# Fitting a helical minibinder to a rhodanese domain

A phenylalanine stands out from a helix near the start of the target, a rhodanese domain-containing protein from Pseudomonadota. A 72-residue minibinder lies against this aromatic ring and the mixed polar and nonpolar surface nearby. Nothing here has been tested at the bench: the structures and all effects on binding are a model's predictions.

Target sequence: MELSFEERVAEAKAQVSAVSPHEASQTRQSNPEVLFIDPRDAESIEKTTGIIPGALNVALSTLSSEEDNALPNELADRTRSIIAACQGGPMGALAAYALKKRGYENVRFMDGGTQAWLEAGFETVR

Starting binder: QSEEERLRPFSKYELFDMALYELEDYIPKEELRKRVDRLFEKYADRPITTEKEIDKLLAKVVKEIKEELENE

Folding the sequences together gives this model.
């Protein structure tokens, strides 16, 4: 029996650190090289919260792919600081863990996702 | 935390993103969205606010779509 979605999310959260929206915003202010990523489908972004400005929309399947050359150029440096943010948090944790398993050294996810980001008073774009 | 209630109800778009993670190798994205939208409307007759409810709905939707695909 394969792991359930809930079990996969729990595993991911055990392996990667969370940041709050305020911590994520402070991280970008302190380190402009940080890359935000969003693993959601583009229509979900459009129809709901939008995306954090400057974030790279990259499908979770791309991040989980075993093919090393599937990743966009923005992810070429495995030492780059990365924060994954989805709408509510779980998919962000899965995205961060997928990158950690590929050897990325500095990946975190944003707790509460883009909904928490908006509630904290930060902006998104569409 | 399974028992913690969300401030905003779980949405069909969140269900779609989770279902896509599970099923994208089995069905084109546009067709998946149609099925997810239909099943969300069918089964989410009340706001979905806990992780237990979300996991149960996702498992049911994924299972049902796989069964539909097997019969087509």
């Amino acid at each position: 029996m394969e792991l359930s979605f809930e079990e996969r999310v729990a595993e991911a959260k055990a392996q990667v650190s969370a940041v709050s929206p305020h911590e994520a915003s402070q991280t970008r202010q302190s380190n402009p090289e940080v890359l935000f990523i969003d693993p959601r489908d583009a229509e979900s972004i459009e129809k709901t919260t939008g995306i954090i400005p400057g974030a790279l929309n990259v499908a979770l399947s791309t991040l989980s792919s075993e093919e090393d050359n599937a990743l966009p150029n923005e992810l070429a440096d495995r030492t780059r600081s990365i924060i994954a943010a989805c709408q509510g948090g779980p998919m962000g944790a899965l995205a961060a863990y997928a990158l950690k398993k590929r050897g990325y050294e500095n990946v975190r996810f944003m707790d509460g996702g883009t909904q928490a980001w908006l509630e904290a008073g930060f902006e998104t774009v569409r | 935390q399974s028992e913690e209630e969300r401030l905003r109800p779980f949405s069909k778009y969140e269900l779609f993103d989770m279902a896509l993670y599970e099923l994208e190798d089995y069905i084109p994205k546009e067709e998946l969205r149609k099925r997810v939208d239909r099943l969300f409307e069918k089964y989410a007759d009340r706001p979905i606010t806990t992780e237990k409810e979300i996991d149960k709905l996702l498992a049911k939707v994924v299972k049902e779509i796989k069964e539909e695909l097997e019969n087509e």

Each candidate makes one substitution in the binder and is compared with the incumbent, the best design so far.

## 1. Leu58 to Tyr

Leu58, in the binder's third helix, rests against the target's Phe5. What does an aromatic ring do here?

The calculation has no real preference, so the starting design stays. Tyrosine also meets Phe5, while the binder's Tyr21 loses touch with the target's Phe5 and Leu94. The larger side chain seems to fit without adding anything.

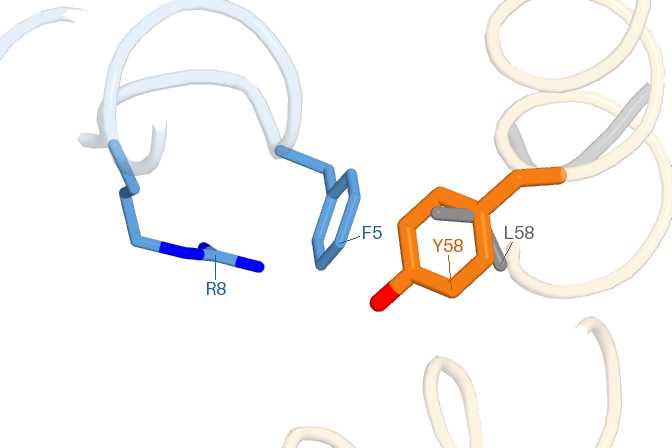
Leu58 to Tyr near Phe5 and Arg8, with the old side chain in gray, the new one in orange and target residues in blue. Only one of the repeated predictions is pictured each time, with dashes for its possible hydrogen bonds; only those that persist from model to model count as bonds in the text.

## 2. Tyr21 to Glu

Tyr21, in the first helix, lies against the target's Phe5, Arg8, Leu60, Met91 and Leu94. How does an acid fare in its place?

Predicted stability is essentially unchanged, and the incumbent stands. Glutamate keeps the Leu60 contact and forms a salt bridge with Arg8, which may offset the lost packing.

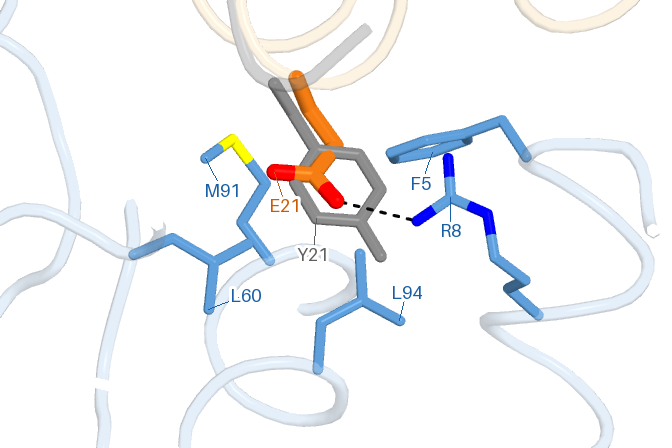
Tyr21 to Glu beside the target's Phe5, Arg8, Leu60, Met91 and Leu94.

## 3. Pro9 to Glu

Pro9, in the first helix, has no lasting contact with the target. Does replacing it matter?

The substitution is predicted to stabilize the complex greatly, and this candidate becomes the incumbent. Glu9 makes no lasting contact either, but neighboring Phe10 now lies against the target's Thr48 and Thr49 and forms a backbone hydrogen bond with Gln87. The binder's Glu14 loses its packing with Gln87, as does Tyr21 with Phe5 and Leu94. Removing proline's rigid ring probably lets the backbone bring Phe10 to the surface.

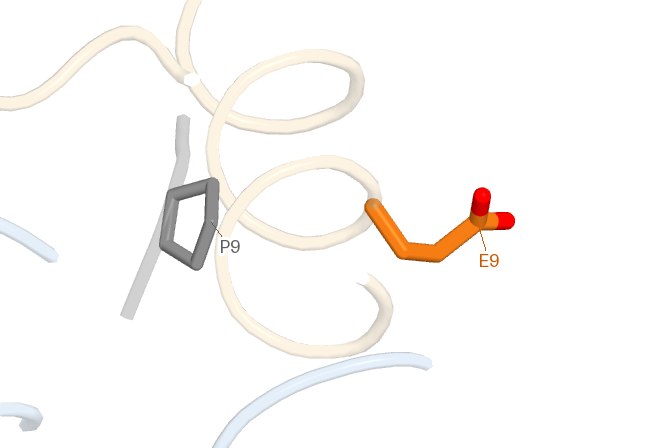
Pro9 to Glu, with the old binder laid onto the new pose and no target residue close enough to draw.

## 4. Asp25 to Pro

Asp25, also in the first helix, makes no sustained contact with the target. What follows from putting proline here?

The calculation is indifferent, and aspartate stays. Pro25 also remains clear of the target, and the backbone here apparently accommodates its ring.

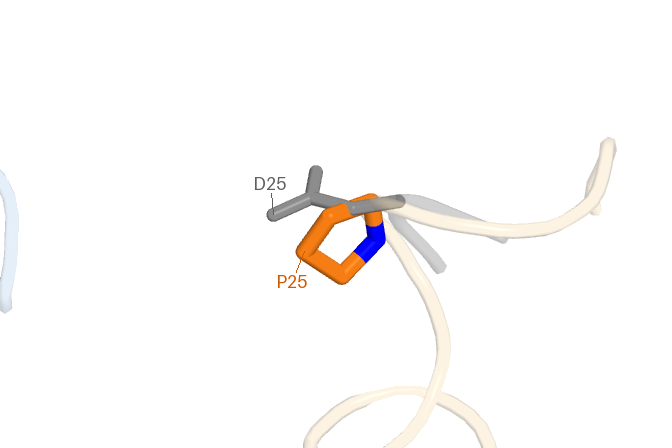
Asp25 to Pro, with no target residue near enough to show.

## 5. Tyr13 to Ala

Tyr13 extends from the first helix across the target's Glu43, Ser44, Lys47 and Thr48. What happens without its ring?

The candidate is predicted to be about as stable as the incumbent and is not adopted. Alanine only grazes Ser44, Thr48 and Gln87. The binder's Arg33, however, gains a salt bridge to the target's Asp41, packing with Glu43 and a hydrogen bond to Ser44, perhaps compensating.

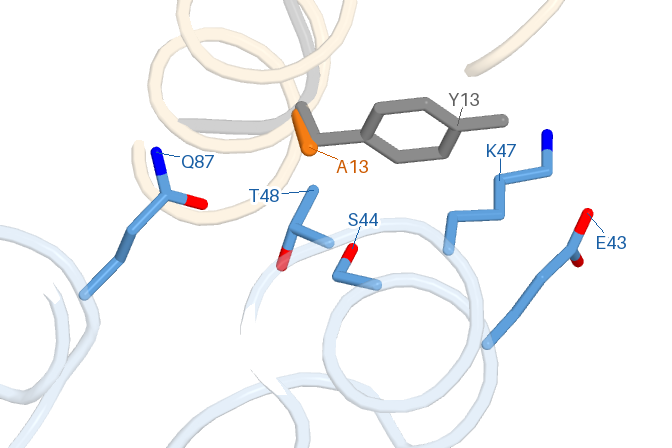
Tyr13 to Ala near the target's Glu43, Ser44, Lys47, Thr48 and Gln87.

## 6. Asp17 to Ala

Asp17, in the first helix, touches the target's Arg40 and Met91 and hydrogen-bonds to Ser44 and the backbone of Asp41. How does alanine compare?

It is predicted to destabilize the complex, so Asp17 remains. Alanine merely brushes Asp41, Ser44 and Met91, and the binder's Lys29 stops packing against Asp41. A methyl group cannot accept hydrogen bonds, which likely explains the cost.

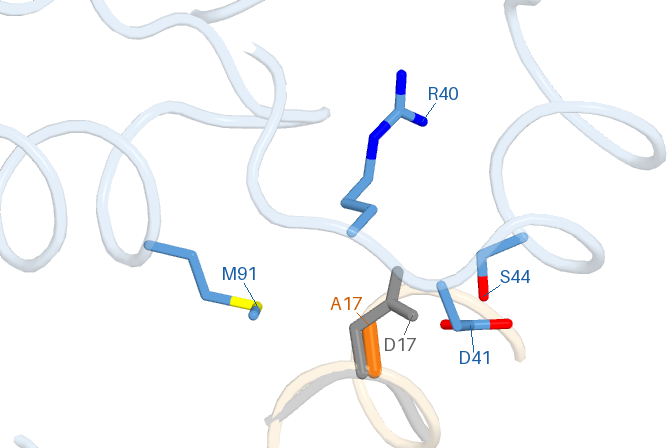
Asp17 to Ala among the target's Arg40, Asp41, Ser44 and Met91.

## 7. Glu51 to Asp

Glu51, in the third helix, forms a salt bridge with the target's Lys13 and touches Pro90. What does a shorter acid change?

The calculation rates the two alike, leaving the incumbent in place. Aspartate keeps neither contact, suggesting that they contribute little, as is common for salt bridges exposed to water.

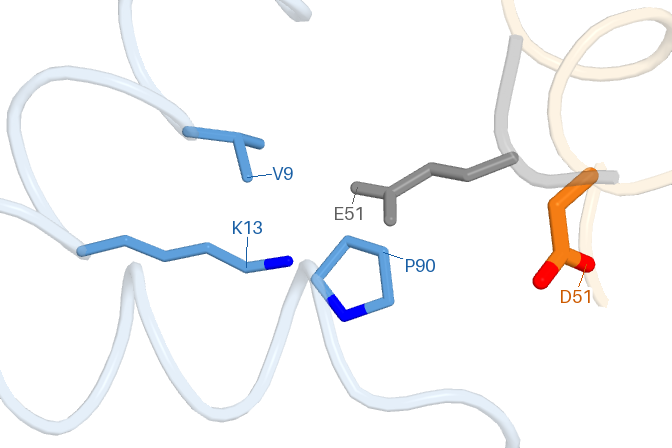
Glu51 to Asp near the target's Val9, Lys13 and Pro90.

## 8. Leu58 to Ile

Leu58 still sits against the target's Phe5. How does its isomer perform?

Isoleucine is disfavored by the calculation and is dropped. It still reaches Phe5, although the binder's Lys29 loses its packing with the target's Asp41. Unlike leucine and tyrosine, isoleucine branches right beside the backbone, which may suit this helical position less well.

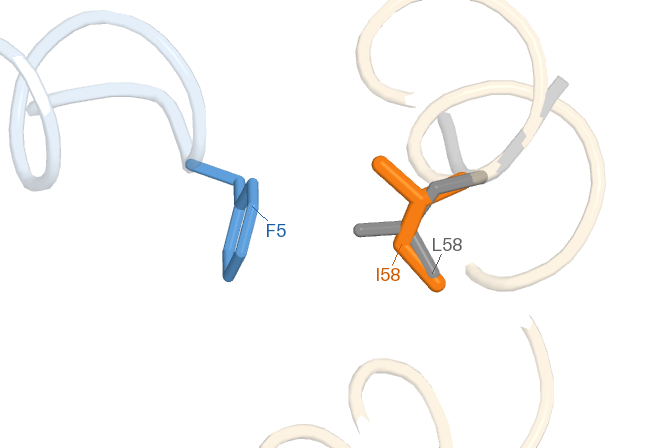
Leu58 to Ile against the target's Phe5.

## 9. Asp17 to Pro

Asp17 hydrogen-bonds to the target's Asp41 backbone and Ser44 while touching Arg40 and Met91. What does proline do here?

This candidate is predicted to destabilize the complex severely and is discarded. Proline contacts Arg40, Ser44 and Met91 but makes neither hydrogen bond. The binder's Phe10 loses its hold on the target's Thr49, Gln87 and Gln115. Tyr13 gains a backbone hydrogen bond with Ser44 and Glu14 meets Gln87, but proline probably adds helix distortion to the loss already seen with alanine.

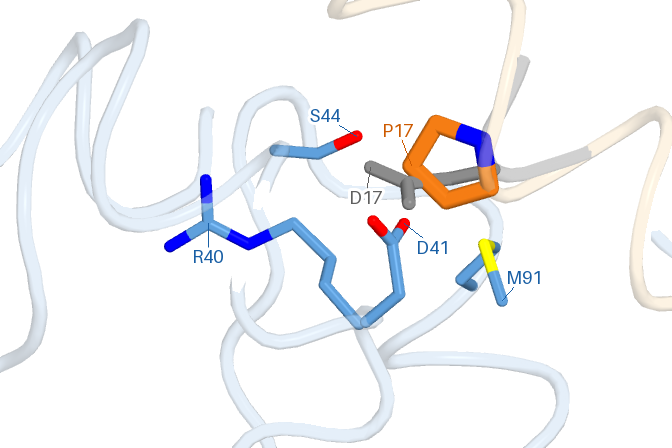
Asp17 to Pro beside the target's Arg40, Asp41, Ser44 and Met91.

## 10. Glu14 to Asn

Glu14, in the first helix, only skims the target's Gln87, Gly88, Pro90 and Gln115. How does a shorter, neutral side chain fare?

Asparagine is favored by the calculation and joins Glu9 in the new incumbent. It settles against Gln87, and the binder's Tyr21 regains the target's Leu94, though Lys29 loses its packing with Asp41. A compact amide may fit this loop better than a charge with no partner.

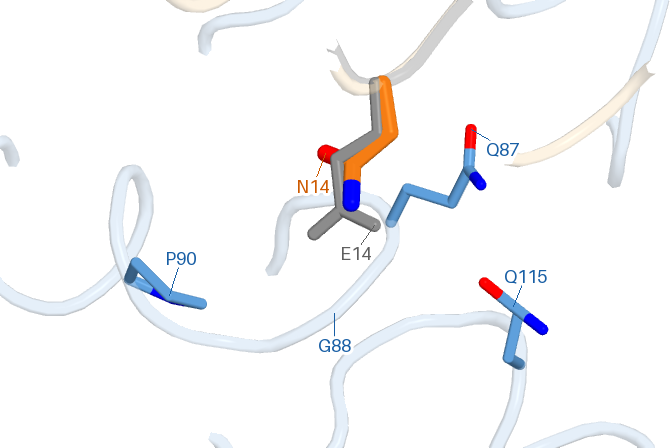
Glu14 to Asn near the target's Gln87, Gly88, Pro90 and Gln115.

## 11. Phe10 to Ala

Phe10, in the first helix, touches the target's Thr48, Thr49 and Gln115 and has a backbone hydrogen bond with Gln87. What does trimming it do?

Predicted stability falls, so phenylalanine is retained. Alanine preserves the hydrogen bond but loses all the packing, suggesting that the backbone interaction alone is not enough.

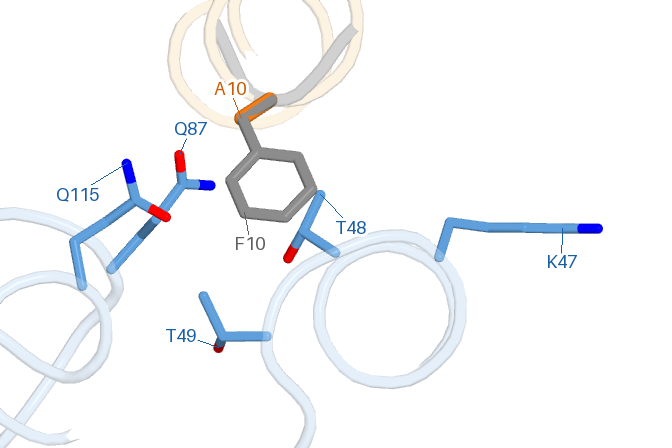
Phe10 to Ala beside the target's Lys47, Thr48, Thr49, Gln87 and Gln115.

## 12. Tyr13 to Phe

Tyr13 covers the target's Glu43, Ser44, Lys47 and Thr48. What is the effect of removing its hydroxyl?

The calculation disfavors this candidate, and tyrosine stays. Phenylalanine touches the same residues, so the contacts do not explain the result. Since alanine is tolerated, the hydroxyl is not essential, but a wholly nonpolar ring may sit poorly on this polar patch.

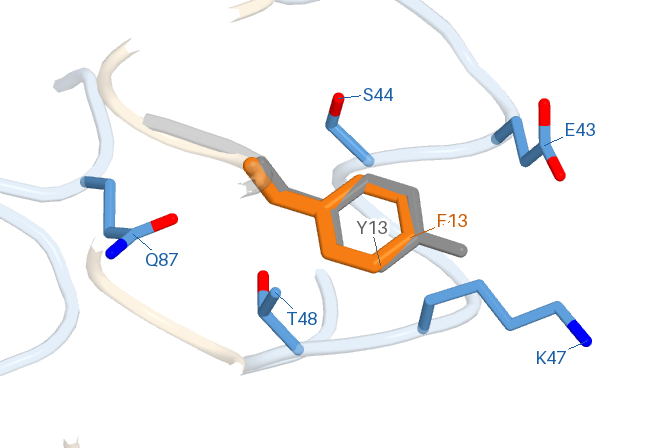
Tyr13 to Phe near the target's Glu43, Ser44, Lys47, Thr48 and Gln87.

## 13. Glu22 to Met

Glu22, in the first helix, touches the target's Phe5 and forms a salt bridge with Arg8. How does a nonpolar side chain compare?

No appreciable change in stability is predicted, and the incumbent holds. Methionine lies along Ser4, Phe5 and Arg8. The binder's Tyr21 gains the target's Phe5, Arg8 and Met91, while Asp17 loses Met91 and Met18 loses Pro90 and Met91. These gains and losses appear to cancel.

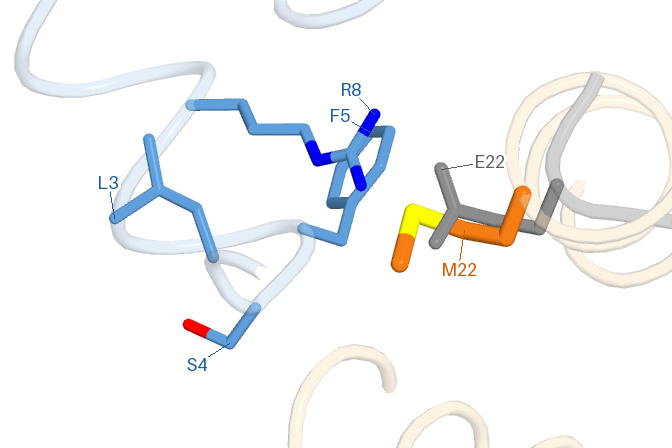
Glu22 to Met beside the target's Leu3, Ser4, Phe5 and Arg8.

## 14. Asp55 to Phe

Asp55, in the third helix, sits against the target's Glu6, another negative charge. What happens with phenylalanine?

The substitution is predicted to stabilize the complex and is carried forward with Glu9 and Asn14. The ring contacts Phe5, Glu6, Val9 and Pro90, and the binder's Tyr21 picks up the target's Ser61. Relief of charge repulsion and burial of nonpolar surface probably both help, though this candidate cannot separate them.

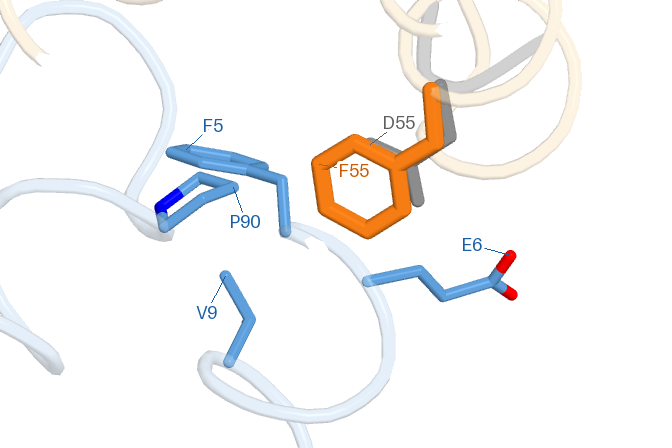
Asp55 to Phe among the target's Phe5, Glu6, Val9 and Pro90.

## 15. Glu24 to Gly

Glu24, in the first helix, hydrogen-bonds to the target's Ser61. What follows from deleting its side chain?

The calculation sees little difference, so glutamate remains. Glycine makes no lasting contact, implying that this hydrogen bond is worth little, perhaps because water can replace it.

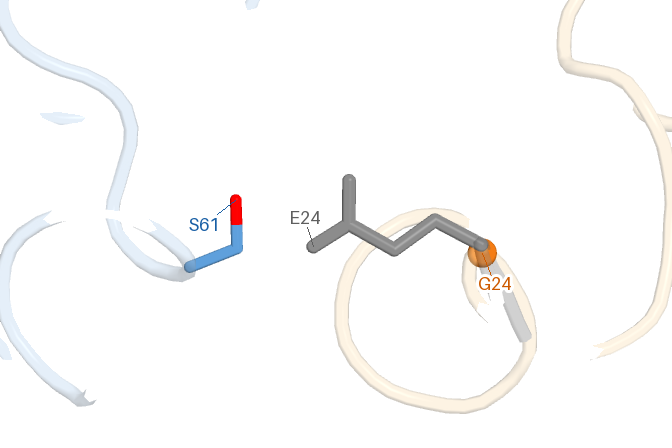
Glu24 to Gly near the target's Ser61.

## 16. Phe10 to Leu

Phe10 lies against the target's Thr48, Thr49 and Gln115, with its backbone bonded to Gln87. How does leucine do?

It is neither favored nor disfavored by the calculation, and the incumbent stays. Leucine keeps the hydrogen bond and touches Thr48, Gln87 and Gln115, so an aromatic ring seems unnecessary.

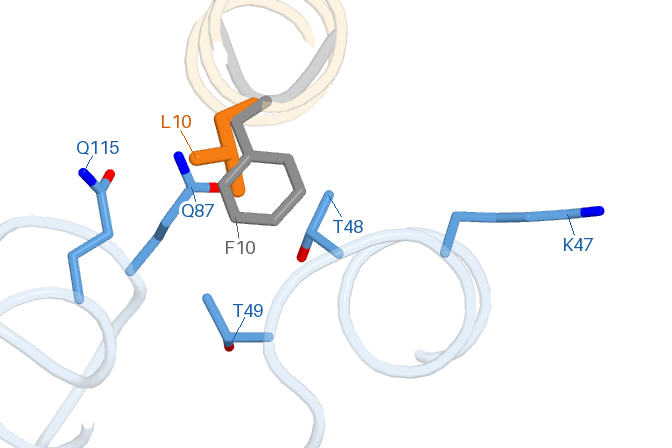
Phe10 to Leu near the target's Lys47, Thr48, Thr49, Gln87 and Gln115.

## 17. Leu58 to Pro

Leu58 meets the target's Phe5 from within the third helix. What is the effect of proline?

A large destabilization of the complex is predicted, and leucine is kept. Pro58 loses Phe5. The binder's Asn14, Met18 and Glu22 also lose their packing with the target's Gln87, Pro90 and Phe5, respectively. Proline lacks the amide hydrogen needed within a helix, so a disturbed helix may spread the damage.

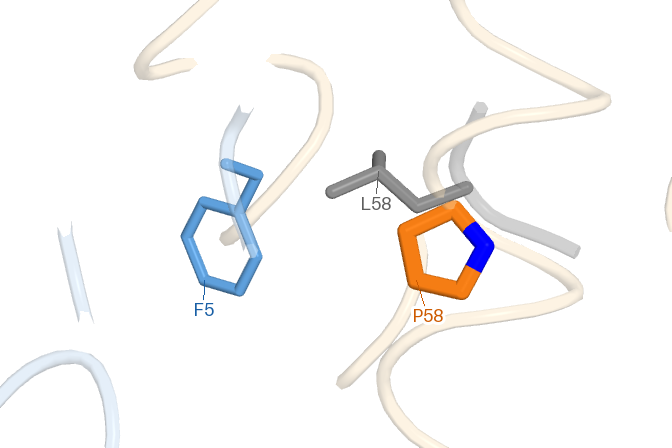
Leu58 to Pro near the target's Phe5.

## 18. Phe10 to Asp

Phe10 again starts against the target's Thr48, Thr49 and Gln115, with a backbone hydrogen bond to Gln87. How does a small acid compare?

Predicted stability is about level, and the candidate is not taken up. Aspartate keeps the hydrogen bond and the Thr48 contact. Phenylalanine, leucine and aspartate all reach Thr48 while alanine does not, so reach may matter more than hydrophobicity.

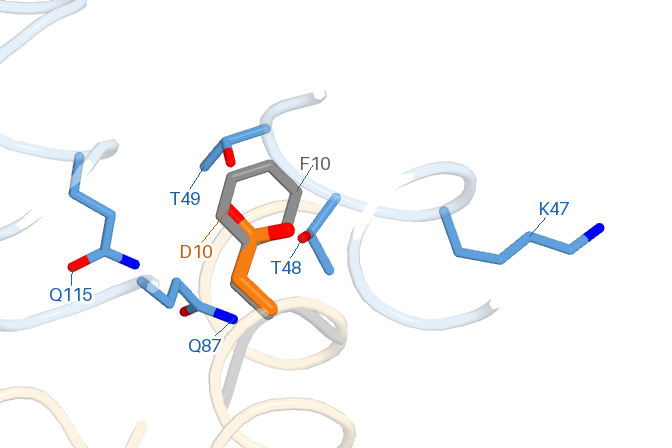
Phe10 to Asp beside the target's Lys47, Thr48, Thr49, Gln87 and Gln115.

## 19. Glu24 to Lys

Glu24 has its hydrogen bond to the target's Ser61. What does reversing the charge do?

The calculation calls it even, and the incumbent is unchanged. Lysine rests against Ser61, and the binder's Tyr21 gains contact with the target's Ser64. As with glycine, the position appears permissive.

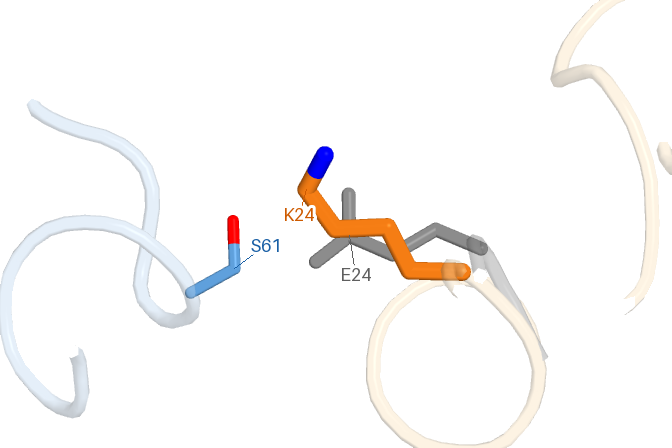
Glu24 to Lys beside the target's Ser61.

## What the target wants

The best design combines Pro9 to Glu, Glu14 to Asn and Asp55 to Phe. The calculation strongly favors it over the start and models its interface with confidence.

Final binder: QSEEERLREFSKYNLFDMALYELEDYIPKEELRKRVDRLFEKYADRPITTEKEIFKLLAKVVKEIKEELENE

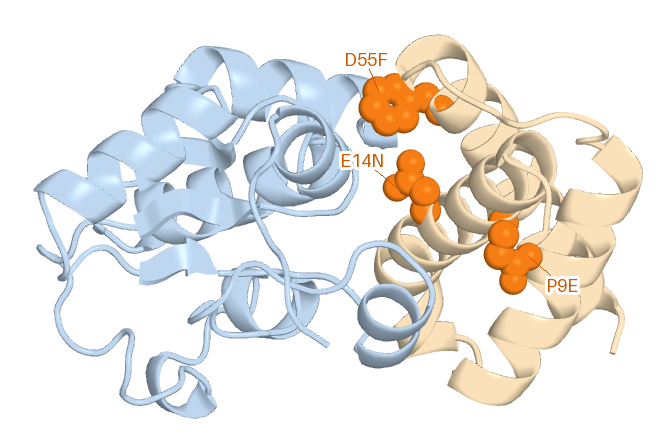
The final complex, with the target in pale blue, the binder in pale orange and the side chains that differ from the start as orange spheres.

The predictions favor a first helix that meets the target's loops closely. That means aspartate at binder position 17 for hydrogen bonds to Asp41 and Ser44, and a compact amide at 14 against Gln87. Position 10 needs a side chain long enough to reach Thr48, and glutamate rather than proline at 9 appears to let it get there.

On the third helix, they favor phenylalanine over an acid at 55, facing the target's Phe5, Glu6, Val9 and Pro90, and leucine at 58 against Phe5. Binder positions 21, 22, 24, 25 and 51 tolerate the substitutions tried, even where a salt bridge or hydrogen bond is lost.

The choices to avoid, by these predictions, are above all proline at 9, 17 or 58, followed by alanine at 10 or 17, phenylalanine at 13 and isoleucine at 58.